Mutating a minibinder against an archaeal methyltransferase small domain protein

The target is a methyltransferase small domain protein from an uncultured archaeon.

Target sequence: MEQEKPFKDWENHFQTPENICKYMTSFLPENAGSILEPTPGKGNLVRALQPFGNVIAPDNFNTLILNKFDYIVMNPPFTPMSEGYKILYKCMEMTNNIIALMPYLAIINGEKRTQDIMNFGLKSITHLPRSTFKGSRVQTCILEMKREYKGETIFKLLPKI

Starting binder: GDRDDRAGRILNKIVKRLRKKGDDVTREEEAEFDDALRDEIREMIKEYFKKNKDDRDDFDDDDDDDDRRFRKPIEFRLRMTADGIEFSRLPKNR

The two are predicted to dock like this:
């Protein structure tokens, strides 16, 4: 019948661009300790993280045995949205510091999820332009989640590269 | 100051509605949010350059997300609470 592959396989097309990887690593200290990338994809973010610490990047997040990390830096899938939520909540149990690329919808459309993110600590939100991911119309952002952060959230706009 | 920002009020009304819908948000509702967010971002950028003219570069106010040309990241403080997310600009700290 019609080709089903052109509706797109966005896992192959939603790799984190190099400039976004560089920005996401800017949240890390020079020696960040243990770093988890739970959904490495083709490894763009894993490679960018290497200078900052000991990077763990499982082939399958569900088989991960280690349960504590100094930082988690990720661009998890949200197709289906529930998969992204599960990964986020599990990561919130494993670290005090999460740098996560997410669709805005994931943080605004569920009252309890919003409360859980804010109660963890949301230090900043970086707005990403729609053009960041070719073939996606979804507005995305980068969350800087830091446990025990009590201040007001900083909203950041990146310059165009 | 900013509490009566029309774009911000529209965005926050949409956010409140989407919070009640959860995972049932439609593509049309997501597009409405995207448009309202873009409008608020445009106003936030205008406000920034009104106060920080030395940071201005080739900014073009009629752009979509792709044509922002800043020298460095622009930061705003937002009111975000455990009860929800509100895109309400706060006075800048120095």
């Amino acid at each position: 019948m019609e080709q089903e592959k052109p509706f797109k396989d966005w896992e192959n097309h939603f790799q984190t661009p190099e400039n976004i990887c560089k920005y996401m690593t800017s949240f890390l200290p020079e020696n960040a300790g243990s770093i988890l990338e739970p959904t490495p994809g083709k490894g763009n973010l894993v490679r960018a993280l290497q200078p900052f610490g000991n990077v763990i990047a499982p082939d399958n997040f569900n088989t991960l045995i280690l349960n504590k990390f100094d930082y988690i830096v990720m661009n998890p899938p949200f197709t289906p949205m529930s998969e992204g939520y599960k990964i986020l909540y599990k990561c919130m149990e494993m670290t005090n510091n999460i740098i996560a690329l997410m669709p805005y919808l994931a943080i605004i459309n569920g009252e309890k999820r919003t409360q859980d993110i804010m109660n963890f600590g949301l230090k900043s939100i970086t707005h990403l332009p729609r053009s960041t991911f070719k073939g996606s119309r979804v507005q995305t952002c980068i969350l800087e989640m830091k446990r025990e952060y009590k201040g007001e959230t900083i909203f950041k706009l990146l310059p165009k590269i | 100051g900013d509490r009566d920002d029309r774009a911000g009020r529209i965005l926050n009304k949409i956010v409140k509605r989407l919070r009640k819908k959860g995972d049932d948000v439609t593509r049309e509702e997501e597009a409405e949010f995207d448009d309202a967010l873009r409008d608020e971002i445009r106003e936030m950028i205008k406000e920034y350059f009104k106060k920080n003219k030395d940071d201005r570069d080739d900014f073009d106010d009629d752009d979509d997300d792709d044509d922002r040309r800043f020298r460095k990241p622009i930061e705003f403080r937002l009111r975000m609470t455990a009860d929800g997310i509100e895109f309400s600009r706060l006075p800048k700290n120095r």

All structures and binding changes here come from computation, and none has been checked by experiment.

1. In the starting binder, helix residue F33 rests on target Y104 and I108, and F70 on target L157, L158 and P159. What do F33Y and F70L do together?

Prediction: The pair is computed to be strongly unfavorable. Y33 keeps the same partners, while L70 loses steady contact. A hydroxyl on a greasy patch or the smaller leucine could be responsible.

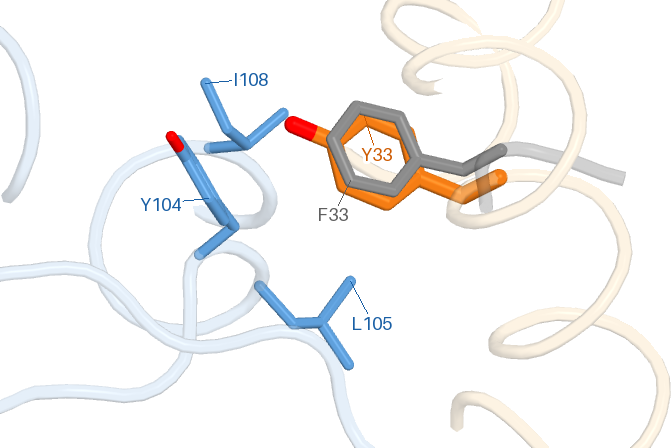
F33Y beside target Y104, L105 and I108, with the old side chain gray, the new one orange and target residues blue. These views use one predicted model apiece and draw its polar contacts as dashes; some don't hold up in repeat predictions, and the text doesn't count them.

2. Binder R68, in helix 4, has no lasting contact with the target. Does R68M matter?

Prediction: The mutation is computed to be neutral, and the start remains the running best. Methionine finds no partner either, which probably explains why the charge is dispensable.

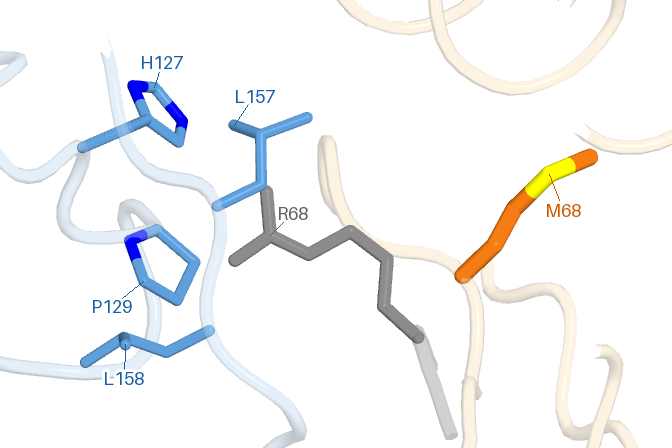
R68M with target H127, P129, L157 and L158.

3. On binder helix 2, E30 lies against target L105 and D34 against target Q139. What follows from E30F with D34Y?

Prediction: This mutant is computed to be highly unfavorable. It cannot be placed reliably on the target. The rings may be too bulky for this face, though neither can be blamed separately.

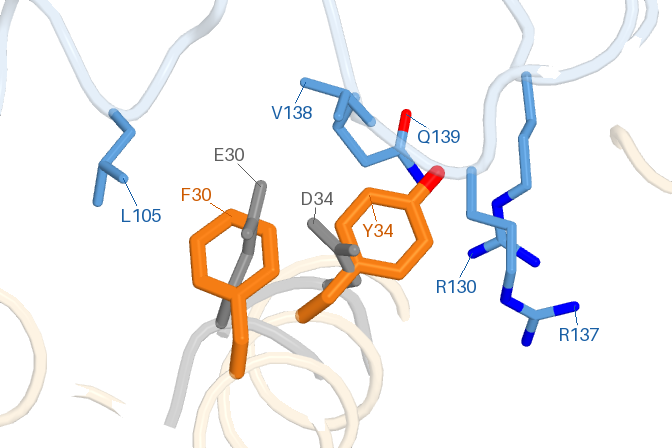
E30F and D34Y overlaid on the earlier pose, with target L105, R130, R137, V138 and Q139.

4. Binder loop residue V25 touches target L105, near where F33 meets target Y104 and I108. How do V25L and F33V fare?

Prediction: Together they are computed to be very unfavorable. The binder shifts, L25 only grazes the target, and V33 meets target L105 instead of the ring's partners. Binder G22 loses its hydrogen bonds to target N109. Valine may be too short to replace the ring, but V25L could also contribute.

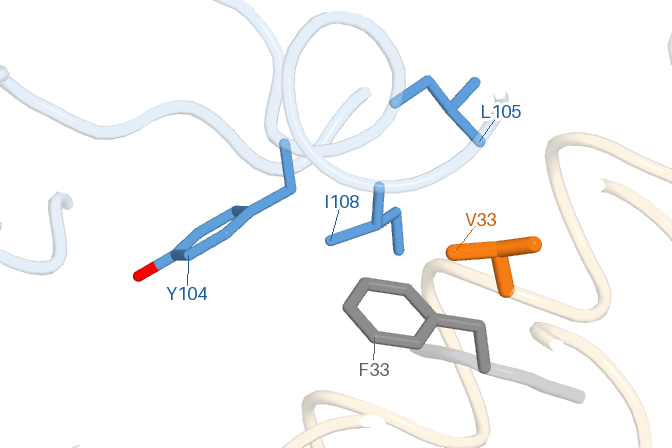
F33V with target Y104, L105 and I108.

5. Binder L18, in helix 1, brushes target L105, I108 and N109, and loop residue K72 brushes target P159. What about L18I plus K72P?

Prediction: The combination is computed to be sharply unfavorable. No dependable binding arrangement emerges. Such light contacts hardly explain this, but a β-branched residue in a helix or a rigid proline might disturb the binder's own shape.

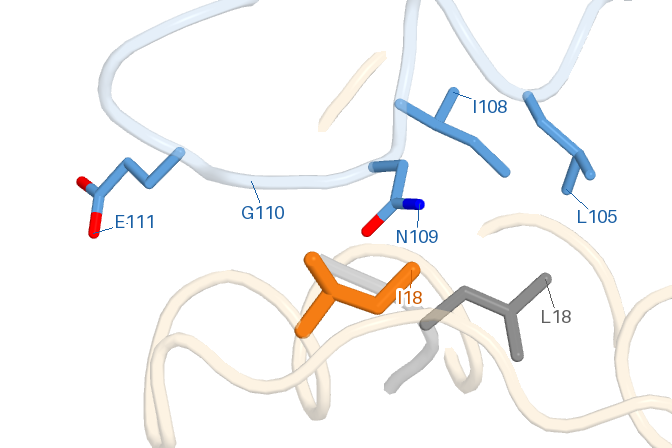
L18I with target L105, I108, N109, G110 and E111.

6. In binder strand 1, I74 forms a backbone hydrogen bond with target L157. What is the effect of I74E?

Prediction: It is computed to be unfavorable by a wide margin. The bond disappears, and binder I41 also leaves target L157. Glutamate has the same backbone groups, so its charge or weaker strand preference probably unsettles the pairing.

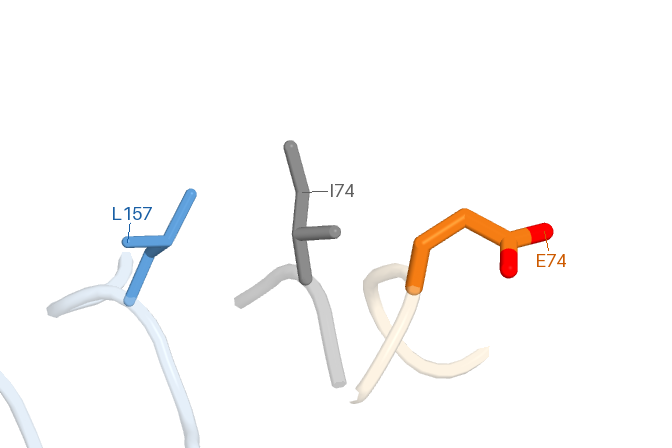
I74E with target L157.

7. Binder F87, in strand 2, sits against target F155. Can F87R take over that role?

Prediction: Arginine is computed to be strongly unfavorable. The binder's placement becomes uncertain. Target F155 is also covered by binder I41, M44, F76 and L78, so the mutation likely pushes a charge into a hydrophobic cluster.

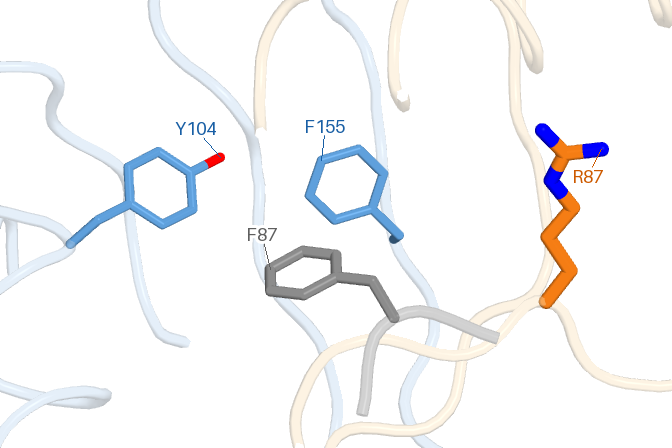
F87R overlaid on the earlier pose, with target Y104 and F155.

8. Binder D66, in helix 4, has no steady target partner. What does D66F bring?

Prediction: Its effect is computed to be negligible, so the start is still the running best. The ring stays unengaged. Elsewhere, binder R19 gains hydrogen bonds and G22 loses them, changes that may offset each other.

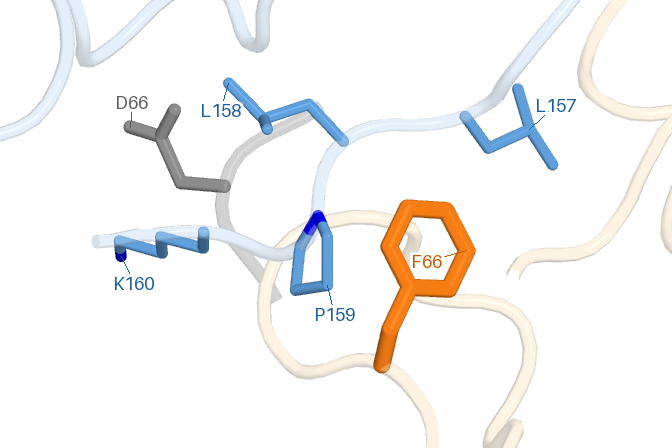
D66F, with the old binder overlaid on the new pose, near target L157, L158, P159 and K160.

9. Binder F59, in helix 3, makes no persistent target contact. What happens with F59W?

Prediction: Tryptophan is computed to be favorable, and this mutant becomes the running best. W59 lies against target L158 and P159. The larger ring probably reaches nonpolar surface that phenylalanine could not hold.

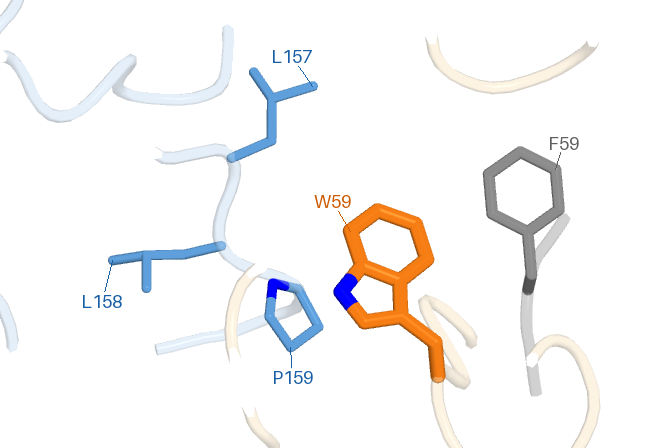
F59W, with the old binder overlaid on the new pose, near target L157, L158 and P159.

10. Binder D34 now touches target V138 and Q139 and hydrogen-bonds to the Q139 backbone, while loop residue D63 has no steady partner. How do D34E and D63A compare?

Prediction: The pair is computed to be favorable and joins F59W in the running best. E34 keeps its hold on target Q139, and A63 stays unengaged. Binder L18 settles onto target I108, and F70 onto target L158. Glutamate's extra length may ease the fit, but neither mutation is tested alone.

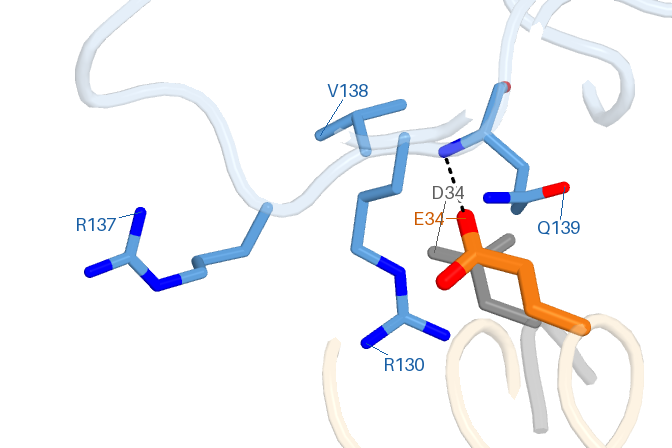
D34E with target R130, R137, V138 and Q139.

11. Binder R27, in helix 2, hydrogen-bonds to the backbone of target R137. What does R27D change?

Prediction: The swap is computed to be unfavorable. D27 makes no steady contact. Aspartate is short and cannot donate a hydrogen bond to a backbone carbonyl, which likely explains the cost.

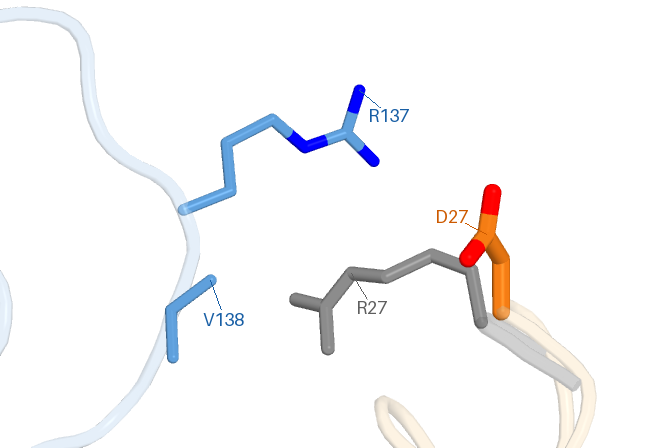
R27D with target R137 and V138.

12. Binder R19, in helix 1, leans on target E111. How does R19M perform?

Prediction: Methionine is computed to be unfavorable. It touches target I108, E111 and T114 and adds backbone hydrogen bonds, but binder L18 leaves target I108 and G22 loses a bond to target N109. These losses, or the missing positive charge near E111, may outweigh the gains.

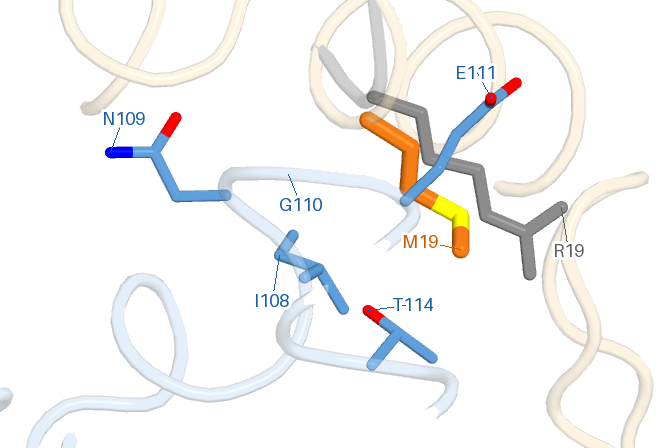
R19M with target I108, N109, G110, E111 and T114.

13. With binder R19 on target E111 and R27 bonded to target R137, what if R19M and R27D are combined?

Prediction: The double mutant is also computed to be unfavorable. M19 makes the same contacts as when introduced alone, and D27 again has none. Neither appears to compensate for the other.

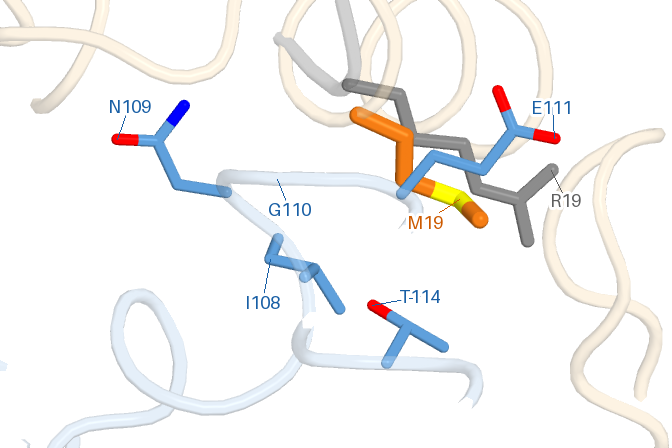
R19M in the double mutant, with target I108, N109, G110, E111 and T114.

14. Binder R38, in helix 2, sits close to the like charge of target R130. What comes of R38W?

Prediction: This mutation is computed to be strongly unfavorable. W38 only skims target H127, while binder F70 leaves target L158 and M80 leaves target T114. Any relief from repulsion seems outweighed by a poorly fitting ring.

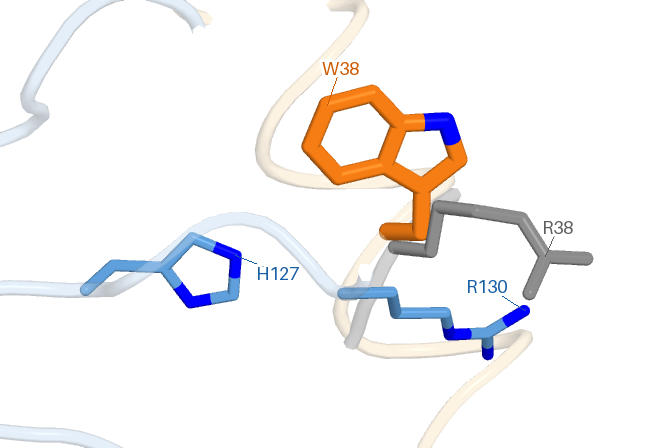
R38W with target H127 and R130.

15. In the running best, binder F70 contacts target N19, Y23 and L158. What does F70L do alone?

Prediction: It is computed to be about neutral and is not kept. L70 rests on target L157, apparently an adequate substitute. This casts suspicion on F33Y in mutant 1, although the surrounding design has changed since then.

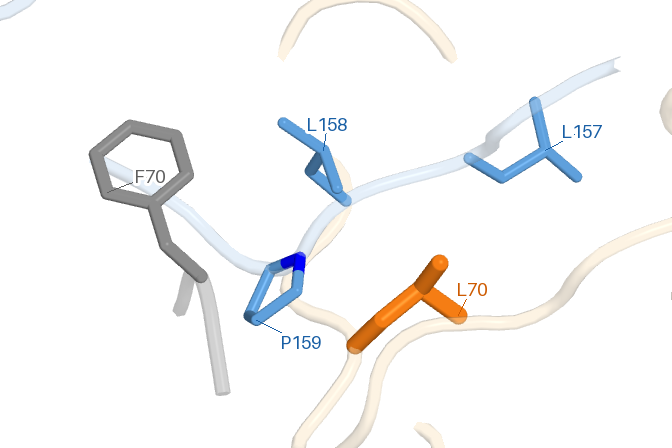
F70L, with the old binder overlaid on the new pose, near target L157, L158 and P159.

16. Binder V25 touches target L105, and strand residue R77 forms a salt bridge with target E152. What is the result of V25T with R77H?

Prediction: These mutations are computed to be unfavorable together. T25 stays on target L105 and adds a hydrogen bond to target N109. H77 hydrogen-bonds to target E152, but both its own salt bridge and that of binder R79 are gone. Weaker charge pairing is plausible, though V25T may share the cost.

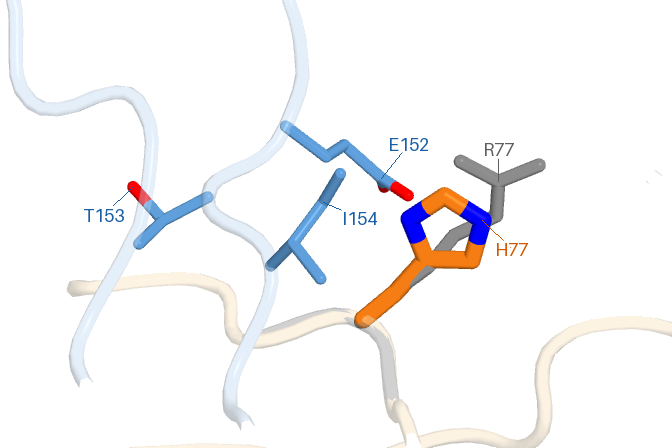
R77H with target E152, T153 and I154.

17. Binder R27 bonds to the target R137 backbone, and R68 now grazes target P159. Where does R27D with R68Q lead?

Prediction: The outcome is computed to be unfavorable. Neither new residue holds a target contact. R27D is already costly alone, so it could account for the result.

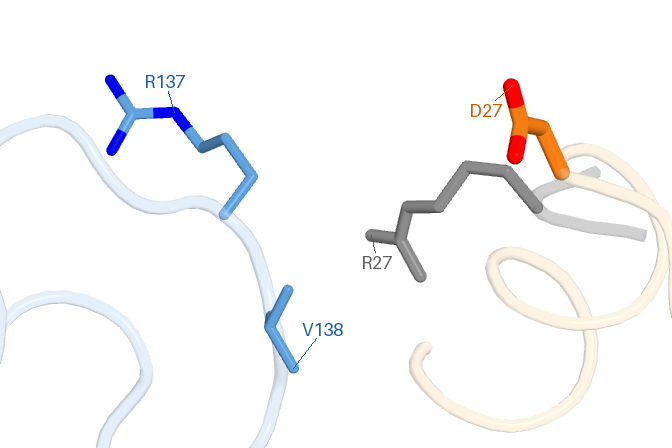
R27D in this mutant, with target R137 and V138.

18. Binder E30 lies against the hydrophobic target residue L105. How does E30I do there?

Prediction: Isoleucine is computed to be unfavorable. It still touches L105, but farther away binder L78, R79 and M80 lose contacts with target I125, E152 and T114, respectively. The local contact does not explain this, though a branched side chain might nudge the helix.

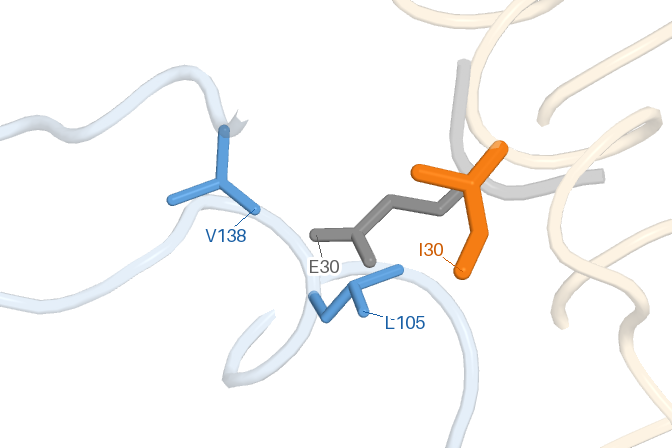
E30I with target L105 and V138.

The overall best design is mutant 10, carrying D34E, F59W and D63A. It is computed to be far more favorable than the start, with a confidently modelled interface.

Final binder: GDRDDRAGRILNKIVKRLRKKGDDVTREEEAEFEDALRDEIREMIKEYFKKNKDDRDDWDDDADDDDRRFRKPIEFRLRMTADGIEFSRLPKNR

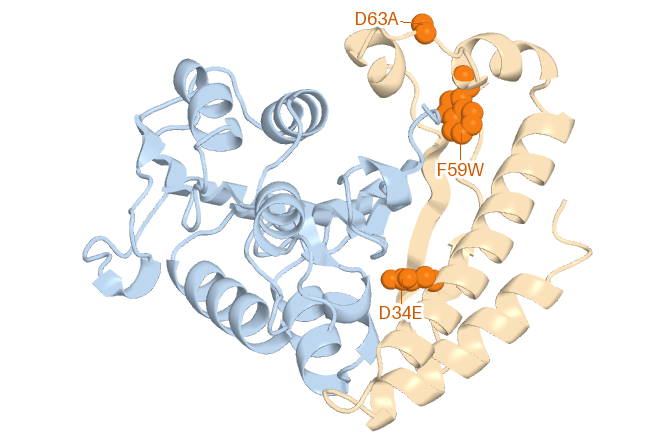
The final complex, with the target pale blue, the binder pale orange and side chains that differ from the start as orange spheres.

What does this target want from a binder? The predictions favor a strand whose backbone, at binder positions 74, 76 and 78, pairs with target L157, F155 and T153. Around it they favor hydrophobic side chains: I74 in the strand, F87 with I41 and M44 over target F155, and the larger W59 on target L158 and P159. Binder position 70 accepts phenylalanine or leucine. Target Y104, L105 and I108 form another nonpolar patch, covered by binder L18, V25, F33 and L37, although the evidence for keeping L18, V25 and F33 comes only from paired mutations.

At the polar positions, the predictions favor binder R19 by target E111, R27 reaching the target R137 backbone, and retention of E30 and R38. Paired mutations more tentatively support binder E34 on target Q139 and R77 by target E152. The changes to avoid are charges at binder 74 or 87, tryptophan at 38, and aromatic rings at 30 and 34 together. Adding hydrophobic side chains at binder 66 or 68, where they find no partner, brings no predicted gain.